# Mutating a nanobody against bacterial acireductone dioxygenase

The starting design is a 120-residue nanobody that meets bacterial acireductone dioxygenase with all three complementarity-determining regions (CDRs). Every structure and change in binding described here is computed, not measured. Residues are numbered sequentially along each chain, not by an antibody scheme.

Target: MITAYQHAIDKLVAEKGYQSWDVISLRADNPQKEALRAKFLNEHTHGEDEVRFFVEGAGLFCLHIGDQVYQVLCEKNDLISVPAGTPHWFDMGSEPNFTAIRIFDNPEGWVAQFTGDAIADAYPRLL

Starting binder: EVQLVESGGGLVQPGGSLRLSCAASGFDFSLKAISWVRQAPGKGLEWIGRIFPGGNAYYNPSLKSLVTISRDNSKNTLYLQMNSLRAEDTATYYCATDTGFDYSYEFAYWGQGTTVTVSS

CDR1 and CDR2 lie against the target's W21–V23 strand and nearby W110. CDR3 sets F101 among the target's F40, F54, F61, F90 and F98, while its D98 and E106 form salt bridges with target R102 and K39, respectively. Mutations are carried forward only when a design improves on the running best.

## L31->V/E106->R

For the L31->V/E106->R variant, we expect weaker binding than the starting design's. In CDR1, valine keeps the backbone hydrogen bond to target V23 but no longer reaches target Y5. In CDR3, arginine removes the salt bridge to target K39. Either loss could be responsible.

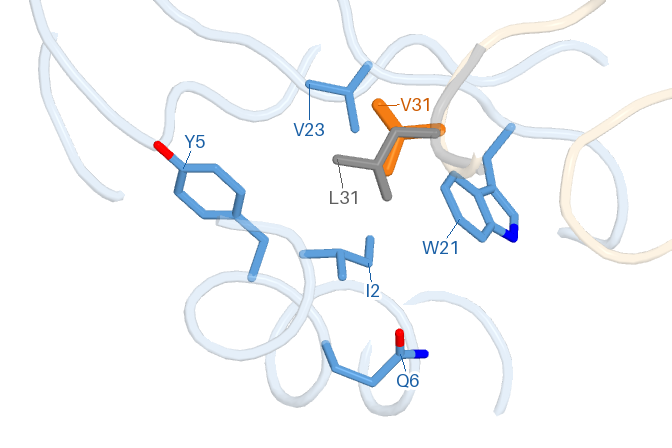
L31->V is shown with the old side chain in gray, the new in orange, and target I2, Y5, W21 and V23 in blue. Throughout, dashed lines are the polar contacts of just the one model drawn; the text goes by what most predictions agree on, which may be fewer bonds.

## D102->Y/Y103->T/Y105->F

Following D102->Y/Y103->T/Y105->F, predicted binding is essentially unaltered. Within CDR3, T103 gives up tyrosine's packing around target K39 and F40, whereas Y102 lies against target F40, H44 and H46. F105 still meets target W110 and V111. Gains and losses may cancel.

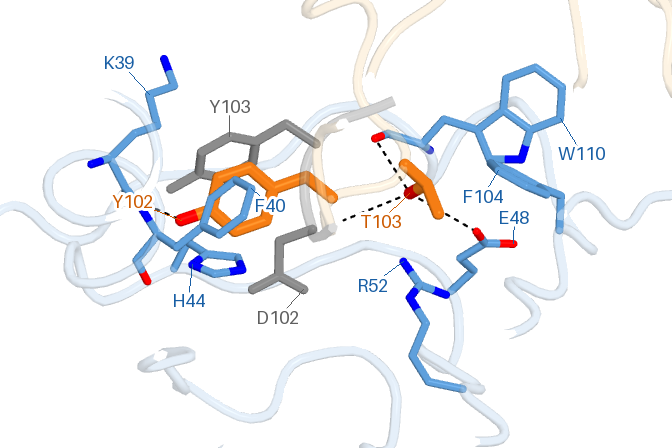
D102->Y/Y103->T is shown near target K39, F40 and H44.

## K32->N/D102->K

K32->N/D102->K is predicted to make the binder less potent. CDR1 loses its salt bridge to target D22, and CDR3 its hydrogen bonds to target H44 and H46. Relieving nearby like charges apparently fails to compensate.

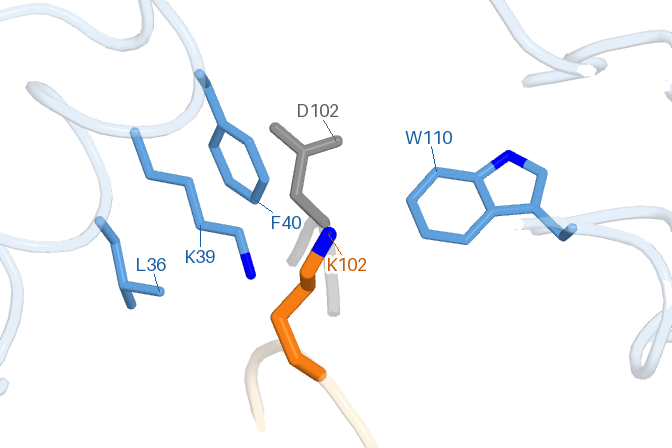
D102->K is shown near target K39 and F40, with the old binder overlaid on the new pose.

## D28->K/F52->V/N56->G

Modeling suggests that, upon D28->K/F52->V/N56->G, the binder loses much of its affinity. It cannot be placed reliably on the target, so only the old contacts offer clues. D28 in CDR1 and N56 in CDR2 are peripheral, but CDR2's F52 rests against target S20, W21, F104 and W110, making loss of that ring a plausible cause.

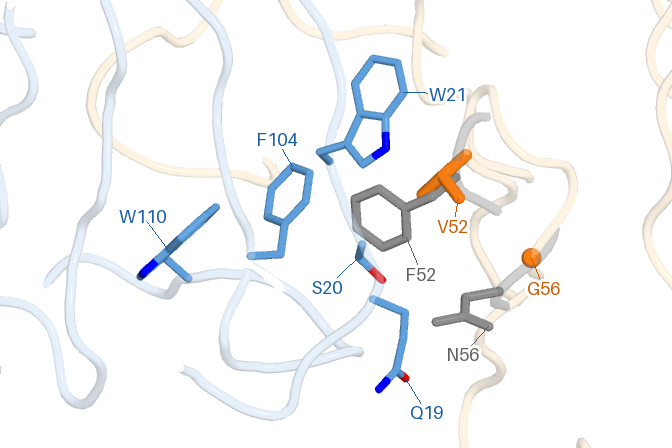
F52->V/N56->G is shown with target S20, W21, F104 and W110.

## A33->S/T99->D

In predicted binding, A33->S/T99->D outperforms the starting design and becomes the running best. Serine brings a hydroxyl to CDR1 and hydrogen-bonds to target D22, which alanine can do only through its backbone. The salt bridge to that aspartate passes from binder K32 to R50. D99 in CDR3 only grazes target L36, so the rearranged polar contacts seem the likelier explanation, though neither mutation is isolated.

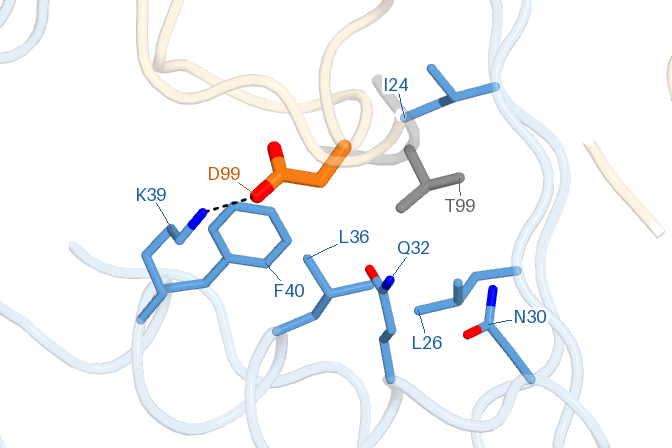
T99->D is shown near target L26, N30 and L36.

## Y109->K

The Y109->K variant is predicted to perform on par with the running best. Neither residue makes a lasting target contact from this end of CDR3, which probably explains the tolerance.

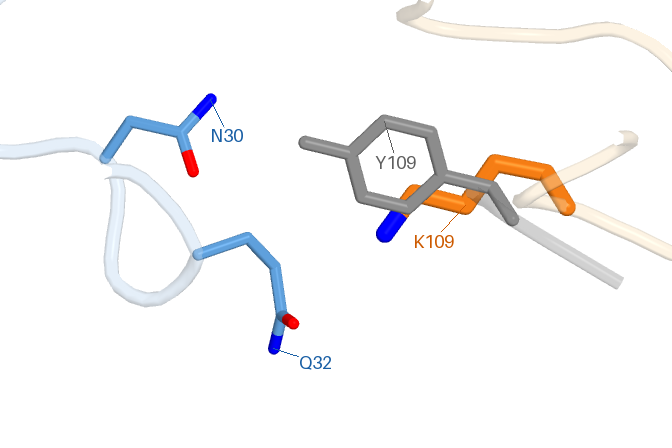
Y109->K is shown with target N30 and Q32.

## K32->S/Y105->D

For K32->S/Y105->D, we expect binding comparable to the running best's. Serine removes a positive charge near target R102 but hardly engages the surface. In CDR3, aspartate leans on target V111 as tyrosine does, leaving the contacts much the same.

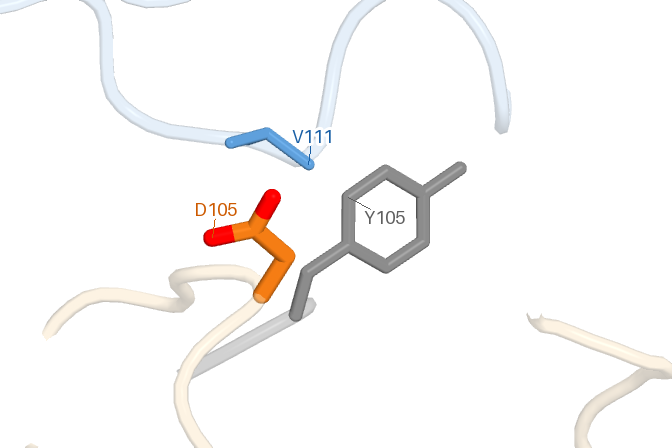
Y105->D is shown beside target V111.

## F52->L

Following F52->L, modeled binding is reduced. Leucine still reaches target S20 and F104 but not W21 or W110, and binder R50 loses its salt bridge to target D22. This single mutation suggests that hydrophobicity alone is insufficient: spanning the two tryptophans seems to take a broad aromatic ring.

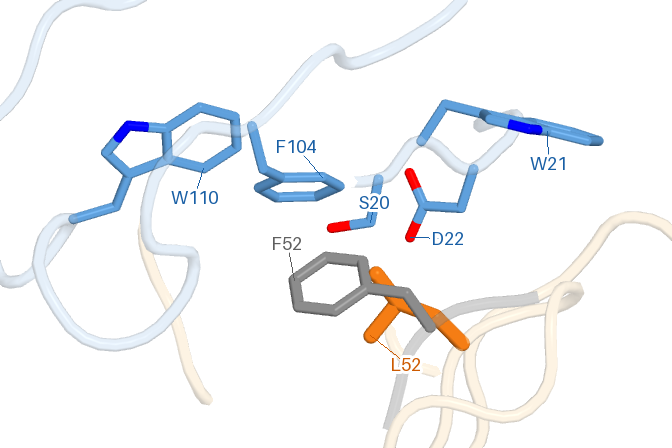
F52->L is shown among target W21, F104 and W110.

## L31->G/Y103->K/A108->V

L31->G/Y103->K/A108->V renders the binder less potent in the prediction. Glycine preserves the backbone pairing with target V23 but has no side chain to cover target I2. K103 leaves the target's K39 and F40 for its F104. A new contact between CDR3's V108 and target Q32 apparently cannot offset the lost packing.

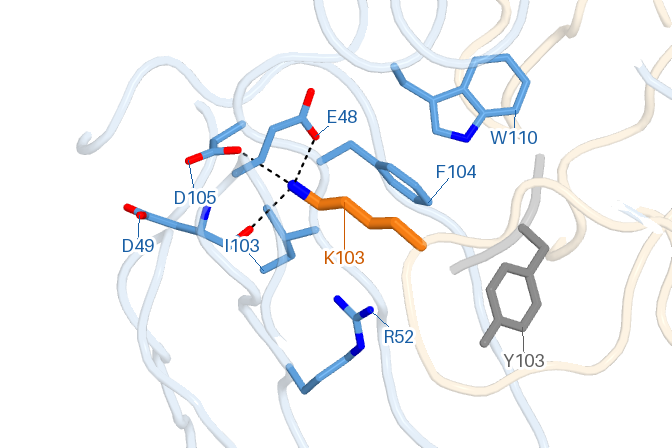
Y103->K is shown near target F104 and W110, with the old binder overlaid on the new pose.

## R50->Y/D99->W

Modeling suggests that, upon R50->Y/D99->W, the binder loses affinity. In CDR2, tyrosine hydrogen-bonds to target D22 and R102, but forfeits arginine's salt bridge and its packing against target F104 and W110. W99 only skims the surface, so its bulk probably returns little.

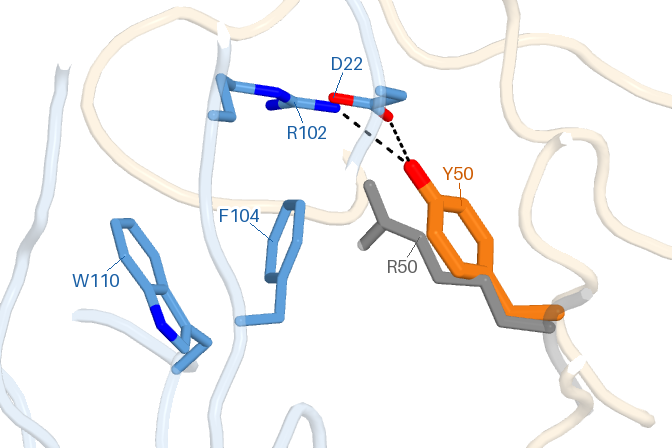
R50->Y is shown with target D22, R102, F104 and W110.

## N56->S/D99->G/A108->V

In computed binding, N56->S/D99->G/A108->V underperforms the running best. S56 retains a hydrogen bond to target S20, position 99 remains marginal, and V108 again meets target Q32. The contacts do not explain the decline.

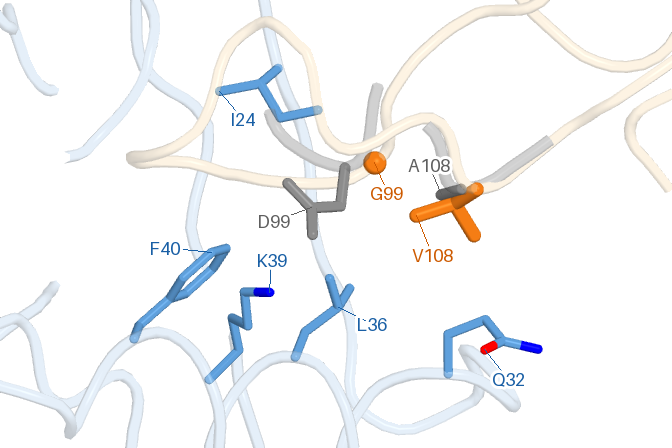
D99->G/A108->V is shown near target I24, Q32 and L36.

## K32->F/P53->A/N56->S

The K32->F/P53->A/N56->S variant is predicted to perform far worse than the running best. F32 finds little to rest on. In CDR2, A53 gains a backbone hydrogen bond with target W21, and S56 bonds to the backbone of target Q19 instead of to S20. Meanwhile, binder F52 loses both target tryptophans and binder R50 its salt bridge. Removing the rigid proline may reshape the loop, although the accompanying mutations could contribute.

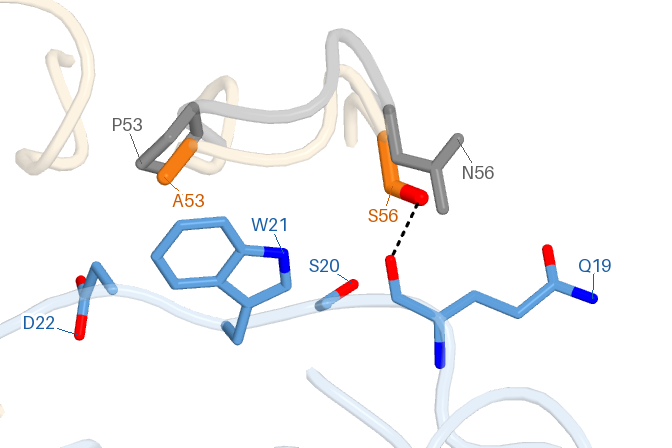
P53->A/N56->S is shown along target Q19, S20, W21 and D22.

## Y103->M

For Y103->M, we expect binding on par with the running best's. Tyrosine contacts target K39, F40, A112 and F114, whereas methionine settles on target F104 and W110. One patch of nonpolar contact seems able to replace the other.

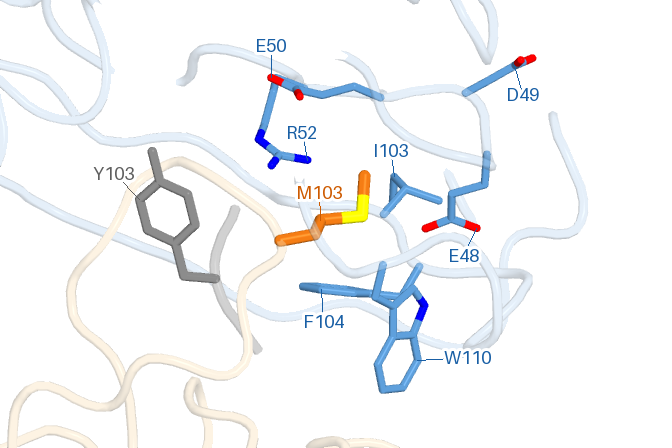
Y103->M is shown near target F104 and W110, with the old binder overlaid on the new pose.

## Y58->F/F101->I/A108->S

Following Y58->F/F101->I/A108->S, predicted binding is enhanced, and these mutations join A33->S/T99->D in the running best. In CDR2, F58 sheds a hydrogen bond to target S20 but extends its packing to target D105. I101 stays in the hydrophobic pocket, exchanging target F61 for I24 and keeping its backbone hydrogen bond to target R52. S108 hydrogen-bonds to target Q32 through both backbone and side chain, where alanine has no stable contact. Any of the three could supply the gain.

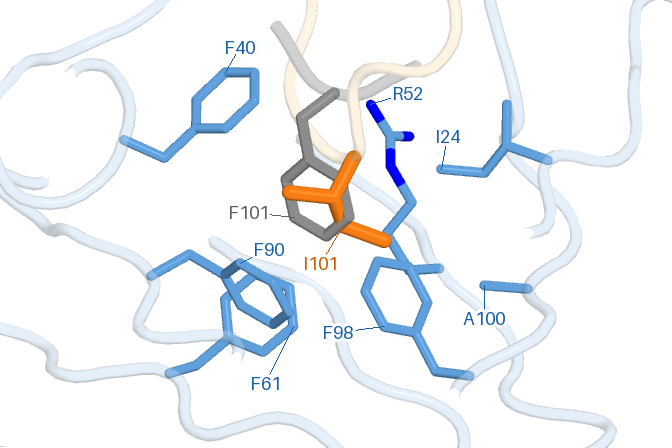
F101->I is shown among target I24, F40, F61, F90 and F98.

## F58->Y/Y103->L/Y105->H

F58->Y/Y103->L/Y105->H is predicted to leave the binder neither more nor less potent. Y58 recovers the hydrogen bond to target S20. Binder Y103 by now rests on target F104 and W110, and leucine does likewise while adding a backbone bond to target A112. H105 keeps target V111 but loses P107 and W110. These small exchanges may balance.

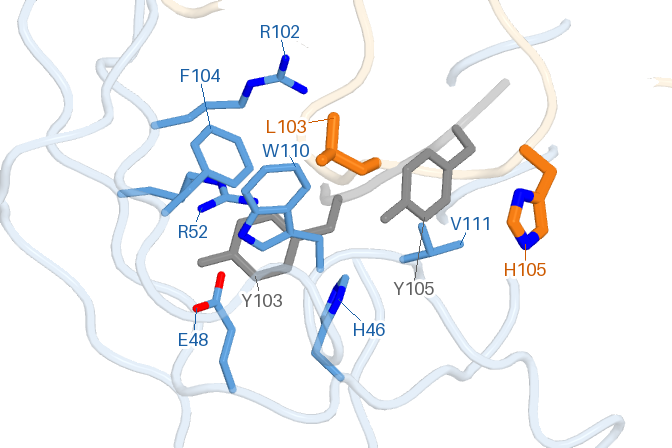
Y103->L/Y105->H is shown with target F104, W110 and V111.

## I101->W/Y105->V/E106->Q

Modeling suggests that, upon I101->W/Y105->V/E106->Q, affinity falls. Tryptophan reaches target F61 and hydrogen-bonds to target E50, but the binder shifts, and its F52 parts from target W110. V105 has no lasting contact, and neutral Q106 cannot form the salt bridge to target K39. A fuller pocket may come at the expense of fit elsewhere.

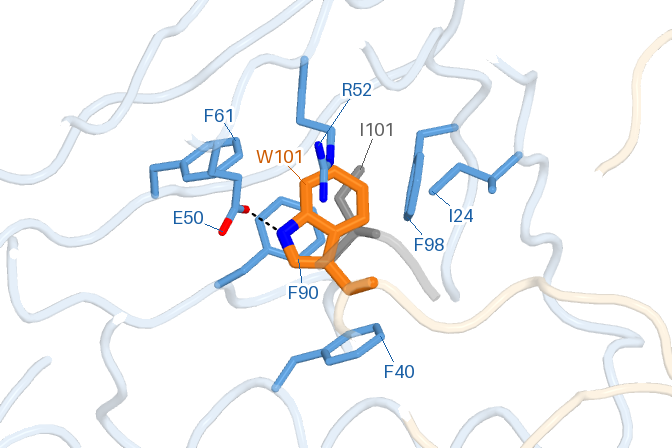
I101->W is shown among target F40, E50, R52, F61 and F90.

## Y105->D

In predicted binding, Y105->D outperforms the running best and is retained. Aspartate keeps contact with target V111 while giving up target W110 and a hydrogen bond to the backbone of target P107. Elsewhere, binder L31 gains target I2, and binder I101 exchanges target I24 for F54. The local contacts do not explain the gain. Since the same mutation is neutral alongside K32->S in an earlier design, its benefit probably depends on context.

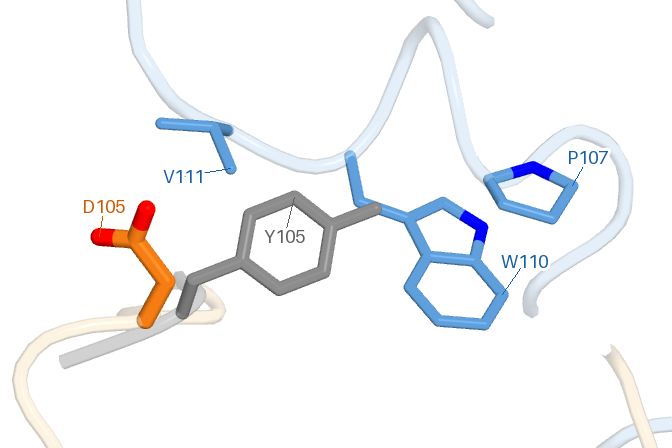
Y105->D is shown with target P107, W110 and V111.

## A33->S/Y58->F/T99->D/F101->I/Y105->D/A108->S

The overall best design combines these six mutations. It is predicted to bind far better than the starting design, through a confidently modeled interface.

Final binder: EVQLVESGGGLVQPGGSLRLSCAASGFDFSLKSISWVRQAPGKGLEWIGRIFPGGNAFYNPSLKSLVTISRDNSKNTLYLQMNSLRAEDTATYYCATDDGIDYSDEFSYWGQGTTVTVSS

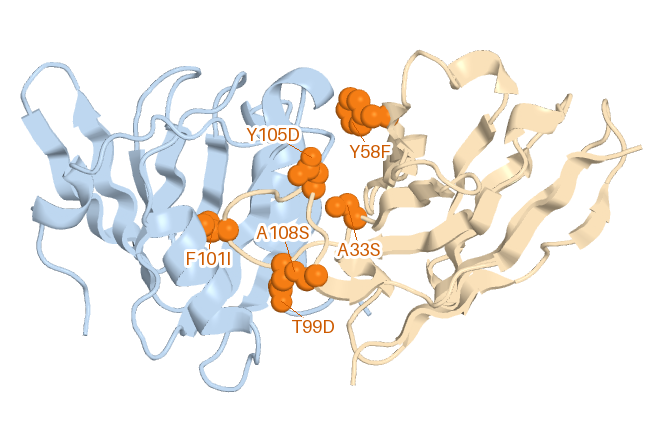
The final complex shows the target in pale blue and the binder in pale orange, with mutated side chains as orange spheres.

Against this target, the predictions favor a binder that covers the W21–V23 strand with nonpolar side chains: leucine at binder position 31, phenylalanine at 52 and proline at 53. Binder S33 supplies a small hydrogen-bond donor for target D22, while binder R50 and either aromatic residue tried at 58 cover target W110.

In CDR3, they favor a hydrophobic residue such as isoleucine at 101 for the phenylalanine-lined pocket, acids at 98 and 106 for target R102 and K39, and a hydrogen-bonding residue at 102 near the target's histidines. Binder D99 and S108 end up hydrogen-bonded to target N30 and Q32, and D105 helps in the final background. Position 103 tolerates several uncharged side chains, and 109 accepts lysine.

The clearest change to avoid is replacing binder F52 with a smaller aliphatic residue. Less certainly, because the mutations come in combinations, the predictions also disfavor trimming L31, replacing R50 or P53, placing lysine at 102 or 103, enlarging 101 to tryptophan, and removing the acid at 99 or 106.